# Reading a nanobody's interface with a bacterial MoaD/ThiS family protein

The target, a bacterial MoaD/ThiS family protein: MNKLQVLGRAGHTELVWEREKVEEEDPETLEVIAEAERIVNEAFARGQAVFRLDDPDGTAERIHEFDATAPLTVVVPRIAGG

The starting nanobody: QVQLQESGGGLVQAGGSLRLSCAKSGRTDSLKTTGWFRQAPGKEREFVAAISRGGLATNYADSVKGRFTILRDKGMNTAYLQMNSLEPEDTAVYYCAATTRILSTEEEYDFWGQGTQVTVSS

Predicted structure:
């Protein structure tokens, strides 16, 4: 299972997909991945930090490119003034 | 033609629970996201929660995260909002809405129900 989490004080968005469904070219899965990529690229354009975690308990690695194979991608809110 | 009908509203004491239902009928094949919105008297309507048709995408407002869960009934065109740990501030008319897009803003929801009243007494 692959997941994008977008964290924020205004809400919490979660998109999930599975490798098997990508290989099957499931239409909803492909659409969700396209939306995840759009969100992550928009976050990069706004200067937001994006992290990858290979393990829920592991160390977050900051990334600069969307990777649909990452187990967990996390977009964090932009911190004003900072 | 798409029709949305909410049900399950009512009066509940603080700390209580309610489950809202949204039955969708008509030409629903193109609908990709179902959402819940709410409006308290004198306030602007606000987003509550949304879920995609397949359940792969969800979104919750920060004020309800951890207390509310959006659910869907596969093949039945019904979405649910399970509301736990209700607070007086949750008092509002709750609207079901639907869109042909994945995880859209309120302005992109094309179909709306008439609303169901939820009242949380202290």
């Amino acid at each position: 299972m692959n997941k994008l989490q977008v964290l924020g004080r205004a809400g919490h968005t979660e998109l999930v997909w599975e490798r098997e469904k990508v290989e099957e070219e499931d239409p909803e899965t492909l659409e969700v991945i396209a939306e995840a990529e759009r969100i992550v690229n928009e976050a990069f354009a706004r200067g937001q930090a994006v992290f990858r975690l290979d393990d829920p308990d592991g160390t977050a690695e900051r990334i600069h490119e969307f990777d649909a194979t990452a187990p967990l991608t996390v977009v964090v809110p932009r911190i004003a003034g900072g | 033609q798409v029709q949305l009908q909410e049900s399950g509203g009512g009066l509940v004491q603080a700390g209580g629970s309610l489950r809202l239902s949204c039955a969708k009928s008509g030409r629903t094949d193109s609908l990709k996201t179902t959402g819940w919105f709410r409006q308290a008297p004198g306030k602007e309507r606000e987003f509550v929660a949304a879920i995609s048709r397949g359940g792969l995408a969800t979104n919750y407002a920060d004020s309800v995260k951890g207390r509310f869960t959006i659910l869907r009934d596969k093949g039945m065109n019904t979405a649910y909002l399970q509301m736990n740990s209700l607070e007086p501030e949750d008092t509002a008319v709750y609207y079901c809405a639907a869109t042909t897009r994945i995880l859209s803003t309120e302005e992109e929801y094309d179909f709306w129900g008439q609303g169901t009243q939820v009242t949380v007494s202290s």

The site has two parts: a strand of the target that includes His12 to Val16, and a neighbouring acidic helix bearing Glu28, Glu31, Val32 and Glu35. The nanobody's CDR2 and adjoining framework run along the strand, while residues from all three CDRs meet the helix.

Nothing here has been tested at the bench: the structures and all changes in binding come from computation. Residues are numbered sequentially along each chain, without an antibody numbering scheme. Substitutions are always in the binder, and each mutant is built from and compared with the working design, the best one so far.

## Along the target's strand

Is binding lost with N59R?

Prediction: No, it's gained. In CDR2, the binder's Asn59 lies against the target's Thr13 and hydrogen-bonds to it. Arginine keeps the packing, though the hydrogen bond is absent in this model. Its long, positively charged side chain may suit an acidic target, but no new salt bridge appears to confirm that. N59R enters the working design.

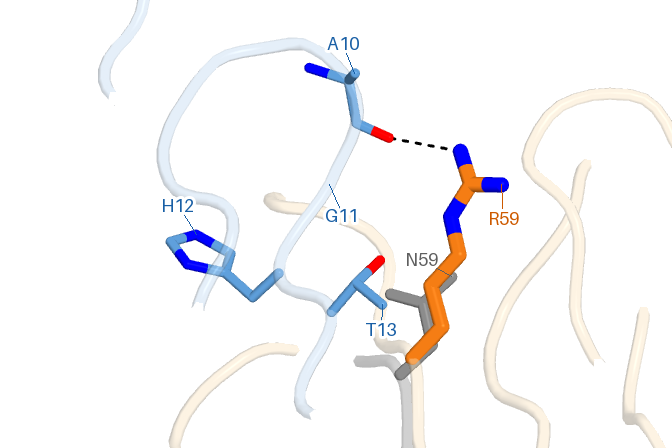
N59R beside the target's His12 and Thr13, with the old side chain in gray, the new one in orange and target residues in blue. In every panel, a dashed line is a polar contact in that particular model; a bond that most other predictions lack is treated as absent in the text.

Could you tell me whether A57R improves affinity for the target?

Prediction: No, affinity drops sharply. Ala57 of CDR2 only grazes the target's Glu14 and Leu15, and with arginine there the complex cannot be modelled reliably. A nearby glutamate might seem to invite a positive charge, but there is probably too little room for so large a side chain.

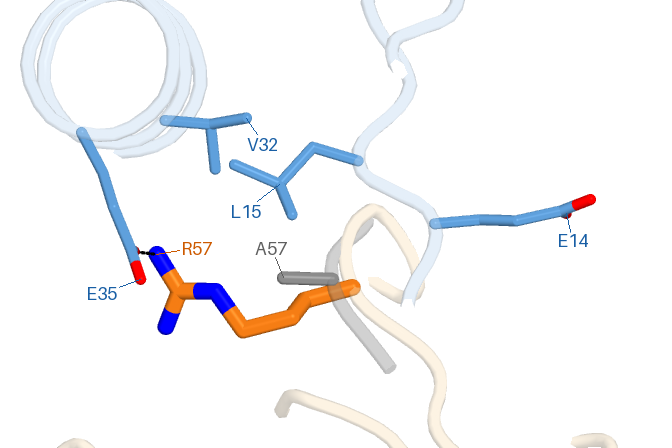
A57R with the target's Glu14, Leu15, Val32 and Glu35.

What would you expect if R59L were applied to the binder?

Prediction: Expect much weaker binding. Leucine rests on the target's Thr13 just as arginine does, so the contacts do not explain the gap. Since asparagine is also tolerated, this CDR2 position seems to prefer a polar side chain to a purely hydrophobic one. Arg59 stays.

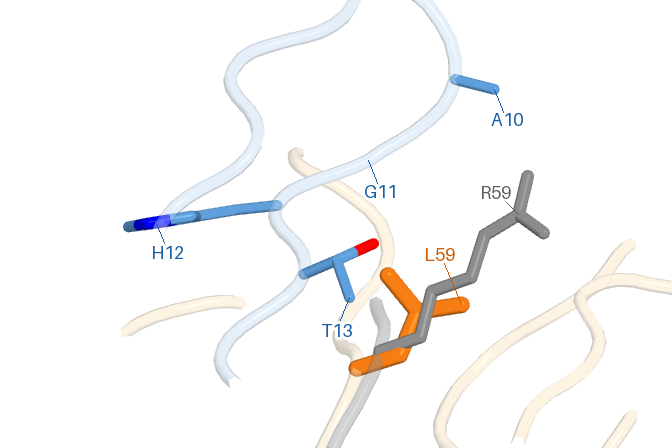
R59L with the target's Ala10, Gly11, His12 and Thr13.

Is binding enhanced by K32Y together with T58Y?

Prediction: No, it is greatly diminished. The binder's Lys32, in CDR1, forms a salt bridge with the target's Glu31, and Thr58, in CDR2, pairs its backbone with that of the target's Glu14. The double mutant has no dependable binding pose. It removes a charge and adds two bulky rings, and either substitution could be responsible.

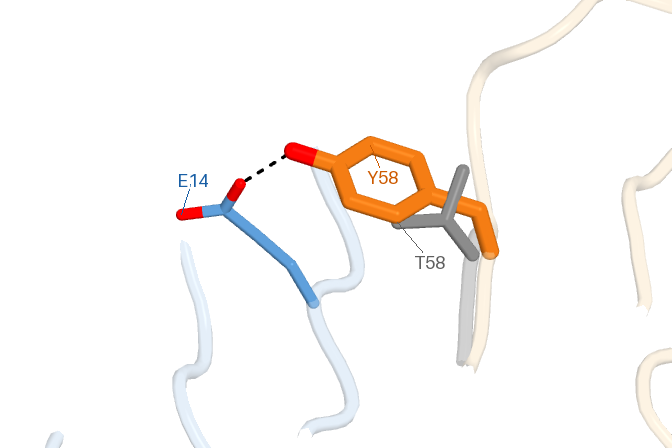
T58Y beside the target's Glu14.

## The loops facing the helix

If the binder carried G55D, would its binding get stronger?

Prediction: No, it would weaken instead. Gly55 in CDR2 lightly touches the target's Glu28, whereas aspartate brushes Val16. The binder's Ser52 and Gly54 lose their hydrogen bonds to Glu28, and its Asp62 loses one to the target's His12. The added negative charge may repel Glu28, or the turn may need glycine's flexibility.

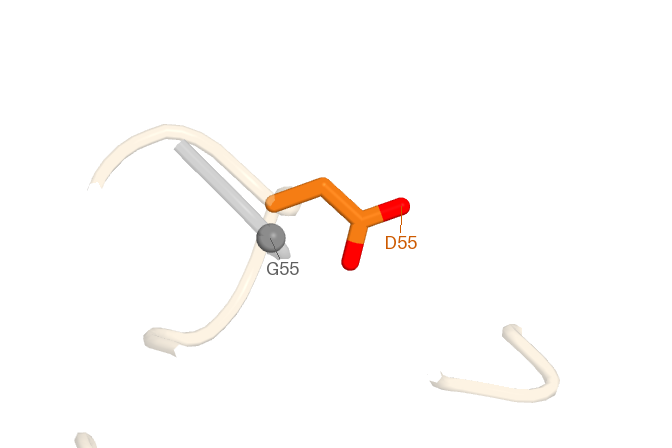
G55D, with no target residue near enough to draw.

Does S104A cost the binder any affinity?

Prediction: No, it gains some. Ser104 of CDR3 makes only glancing contact with the target's Glu35 and Arg38, and alanine makes no lasting contact. Elsewhere, the binder's Ile102 now packs against the target's Glu28, while the bond from Asp62 to His12 disappears. Removing the hydroxyl may let CDR3 settle better on the helix. S104A is carried forward.

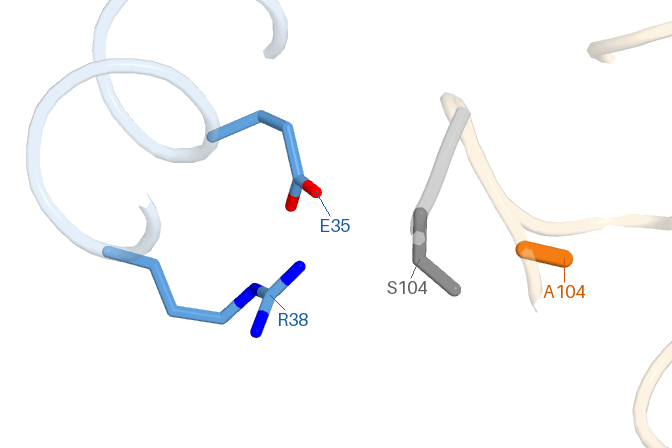
S104A near the target's Glu35 and Arg38.

Can you say whether G55R combined with I102N improves affinity?

Prediction: No, affinity falls steeply. Besides replacing the CDR2 glycine, this mutant removes Ile102 of CDR3, which lies across the target's Glu28, Val32 and Glu35. No convincing complex emerges. Asparagine would be a poor cover for valine, and arginine could distort the turn, but the two effects cannot be separated.

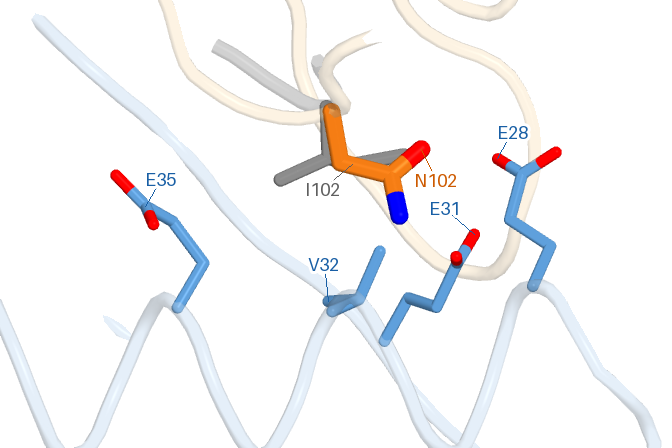
I102N overlaid on the working design's pose, with the target's Glu28, Glu31, Val32 and Glu35.

## CDR2, between strand and helix

What would you expect from T58A?

Prediction: Expect weaker binding, likely. Alanine keeps Thr58's backbone hydrogen bond to the target's Glu14, so no lost contact accounts for the result. Threonine's branched side chain favors an extended backbone and may help hold this stretch in shape for pairing.

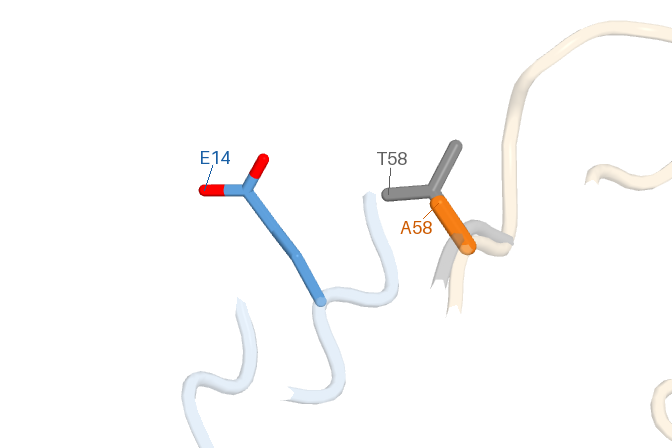
T58A beside the target's Glu14.

Is binding enhanced by G55D now that the working design carries Ala104?

Prediction: No, it is again diminished. The contact at position 55 shifts from the target's Glu28 to Val16, as before. The binder's Arg53 gains a salt bridge to Glu28, but Ser52 and Gly54 lose their hydrogen bonds to it, and Leu56 comes off Val16. The new charge pair apparently cannot make up for a disturbed loop.

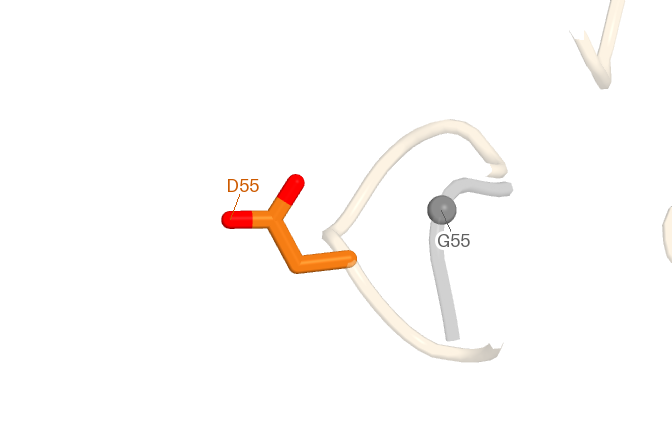
G55D in the Ala104 background, with no target residue close enough to show.

Would L56F make binding stronger?

Prediction: No, it would become far weaker. The binder's Leu56 bridges strand and helix, packing against the target's Val16, Glu28, Thr29 and Val32, with backbone hydrogen bonds to Val16 and Glu28. Phenylalanine loses Thr29, Val32 and the bond to Glu28, and the binder's Ile102 slips off Glu28 and Val32. The rigid ring seems to fit poorly and disturb the neighbouring loop too.

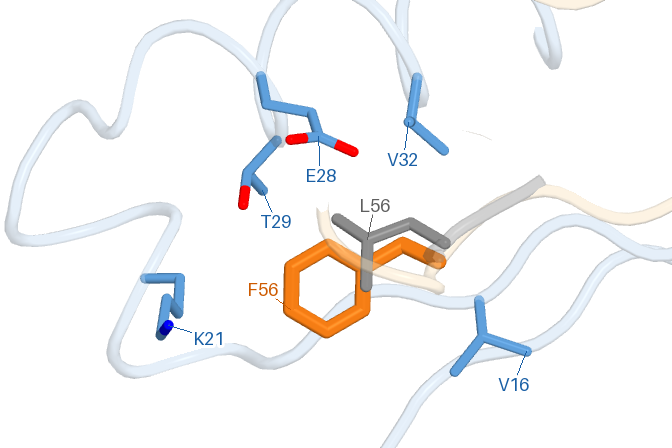
L56F among the target's Val16, Glu28, Thr29 and Val32.

## CDR1, CDR3 and the surroundings of Glu28

Is binding lost with L31I plus I102L?

Prediction: No, it's gained. Position 31 in CDR1 makes no steady contact as either leucine or isoleucine. In CDR3, Leu102 keeps isoleucine's hold on the target's Val32 and Glu35 and trades Glu28 for Glu31. Branching farther from the backbone may fit the helix better, although an indirect benefit from Ile31 is also possible. Both substitutions join the working design.

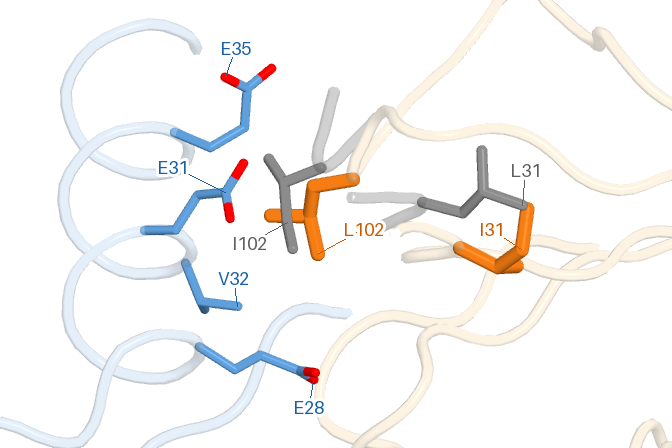
I102L and L31I, with the target's Glu28, Glu31, Val32 and Glu35.

Could you tell me whether R101V improves affinity?

Prediction: No, affinity drops. Neither arginine nor valine at this CDR3 position holds a contact with the target. Yet the binder's Leu56 loses its backbone bond to Glu28, and its Leu103 stops packing on Glu35. Arg101 may support the loop's shape or attract the acidic helix from a distance.

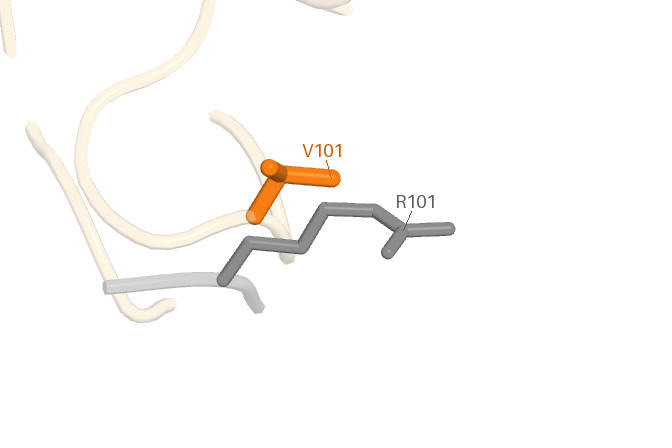
R101V, with no target residue within drawing range.

What would you expect if G55R and L56V were applied together?

Prediction: Expect far weaker binding. The light touch of Gly55 on the target's Glu28 and the broad packing of Leu56 give way to a complex with no trustworthy pose. Valine may be too short to span from the target's Val16 to Val32. However, G55R appears in an earlier mutant that fares similarly, so valine cannot be singled out.

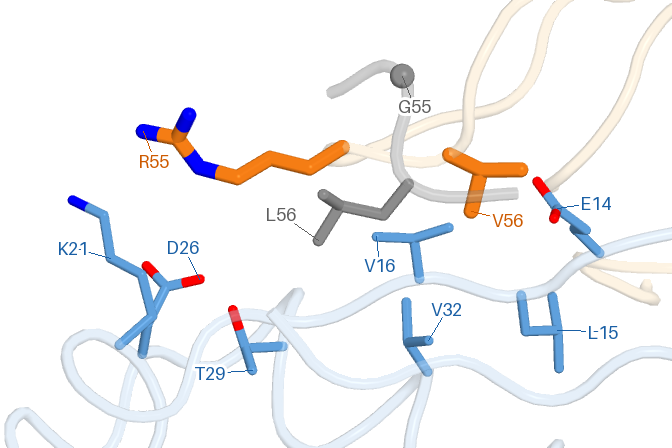
L56V and G55R, with the target's Val16, Asp26, Thr29 and Val32.

Is binding enhanced by the S52G mutant?

Prediction: No, it is severely diminished. Ser52 in CDR2 hydrogen-bonds to the target's Glu28, and glycine offers no replacement. The binder's Leu56 also loses its backbone bond to Glu28 and its packing on Glu28 and Thr29. This small hydroxyl group appears to help organize the whole loop around the glutamate.

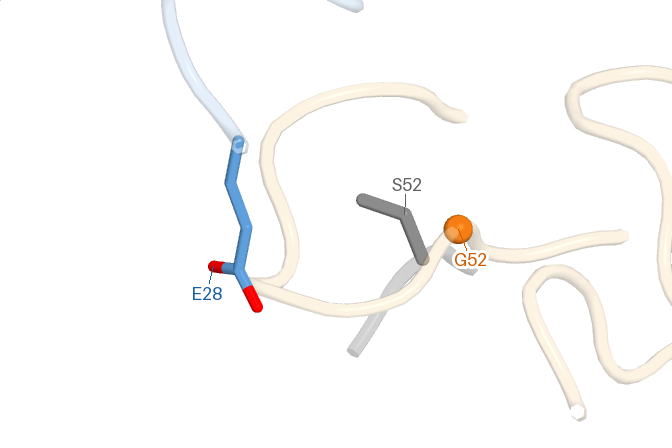
S52G beside the target's Glu28.

If the binder carried K32S, would it bind more tightly?

Prediction: No, binding would weaken. Lys32 of CDR1 lies along the target's Glu31 and pairs with its charge. Serine, short and neutral, hardly reaches it. With only this position changed, the loss suggests that lysine's length and charge are useful here.

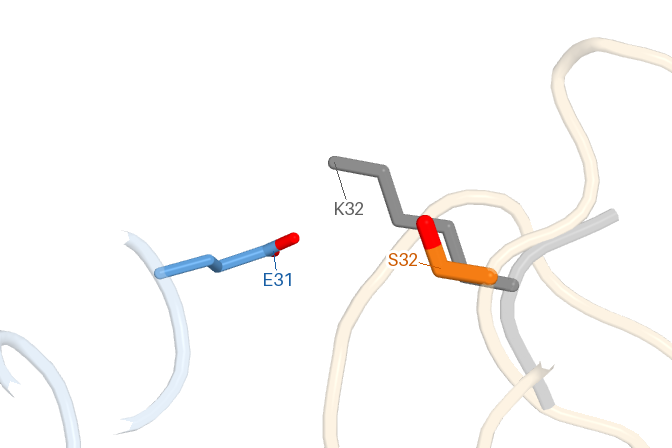
K32S beside the target's Glu31.

## The CDR2 turn

Is binding lost with L56Y?

Prediction: Yes, binding declines. Tyrosine retains leucine's backbone bonds and packing with the target's Val16 and Glu28, but gives up Thr29 and Val32. Keeping the bond to Glu28 may be why the penalty is milder than phenylalanine's. Neither ring reproduces leucine's fit against the helix.

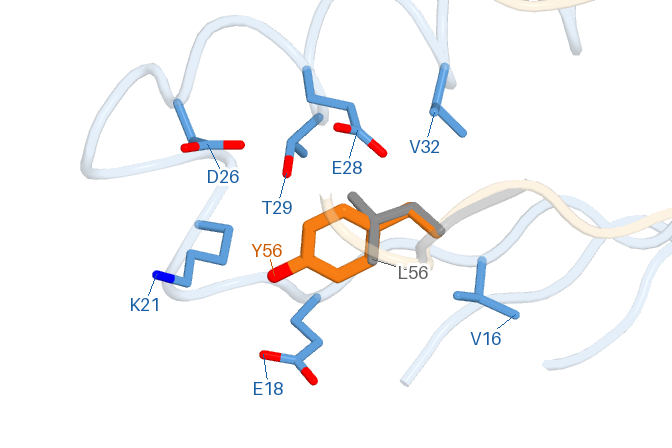
L56Y among the target's Val16, Glu28, Thr29 and Val32.

Can you say whether L56G with L102I improves affinity?

Prediction: No, affinity drops heavily. Gly56 keeps only the backbone bond to the target's Val16, and Ile102 touches Glu31 and Glu35 but not Val32. The binder's Ser52 also lets go of Glu28, and its Leu103 of Glu35. Isoleucine is tolerated at 102 in earlier designs, so the missing Leu56 side chain is the likelier cause, though this pair cannot prove it.

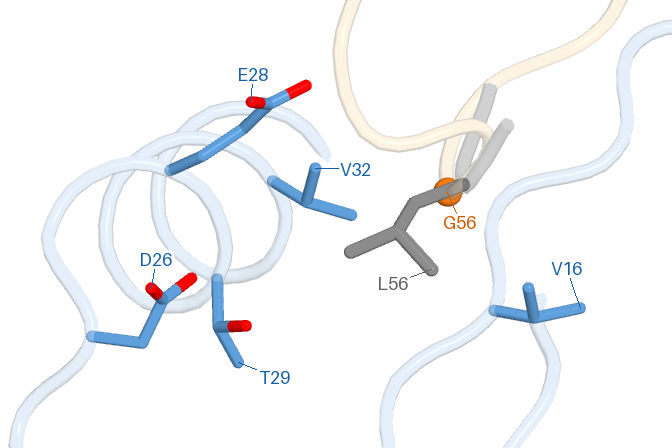
L56G with the target's Val16, Glu28, Thr29 and Val32.

What would you expect from R53I?

Prediction: Expect weaker binding, probably. Arginine and isoleucine alike only skim the target's Glu28, but the binder's Leu56 loses its backbone bond to Glu28 and its packing on Thr29. A positive charge near this acidic patch may help, or a branched residue may shift the turn.

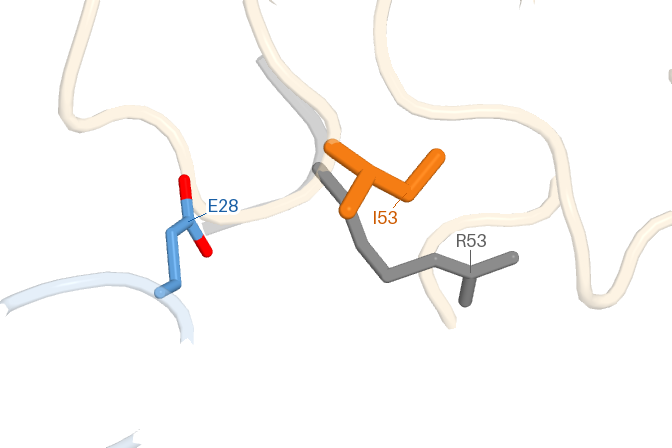
R53I near the target's Glu28.

Is binding enhanced by R53D together with L56I?

Prediction: No, it is strongly diminished, and no reliable pose is found. Asp53 would bring a negative charge to where arginine brushes the target's Glu28, while Ile56 would reshape the side chain that reaches from Val16 to Val32. Either could upset the interface.

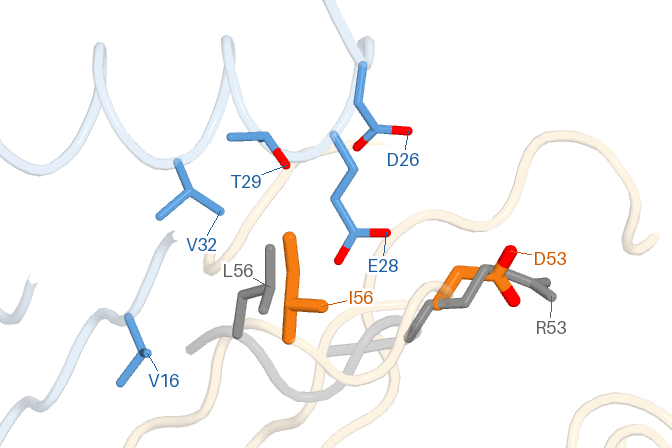
L56I and R53D, with the target's Val16, Asp26, Glu28, Thr29 and Val32.

## What this target wants from a binder

The best design carries L31I, N59R, I102L and S104A. It is predicted to bind far better than the starting nanobody, and its interface is modelled with confidence.

Its sequence: QVQLQESGGGLVQAGGSLRLSCAKSGRTDSIKTTGWFRQAPGKEREFVAAISRGGLATRYADSVKGRFTILRDKGMNTAYLQMNSLEPEDTAVYYCAATTRLLATEEEYDFWGQGTQVTVSS

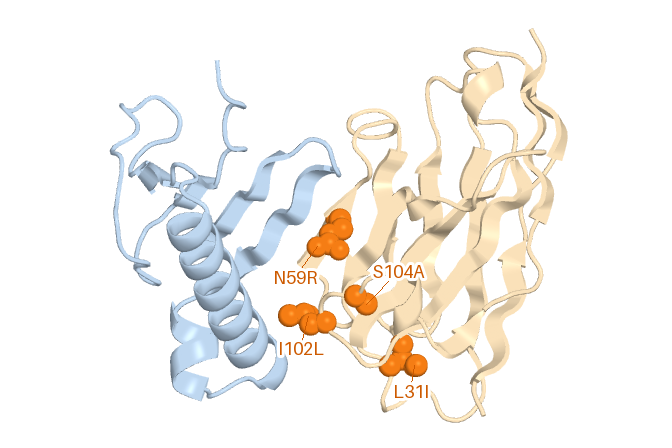
The whole final complex, with the target in pale blue, the binder in pale orange and the side chains that differ from the start as orange spheres.

Along the strand, the predictions favor backbone pairing of the binder's Leu56, Thr58 and Tyr60 with the target's Val16, Glu14 and His12. They prefer a small residue at 57, threonine over alanine at 58, and arginine at 59, which hydrogen-bonds to the target's Thr13 in the final model.

At the helix, they favor aliphatic packing framed by polar contacts. The binder's Leu56 and Leu102 share the target's Val32, and its Leu103 reaches Thr13, Leu15 and Glu35. Ser52 and the backbone of Gly54 hold the target's Glu28, while Lys32 pairs with Glu31. Glycine at 55, alanine at 104 and arginines at 53 and 101 are preferred despite making little direct contact.

The changes to avoid, by these predictions, are aromatic rings at 56, bulk at 57, leucine at 59, aspartate at 55, loss of the Ser52 hydroxyl, and removal of the positive charges near this acidic site.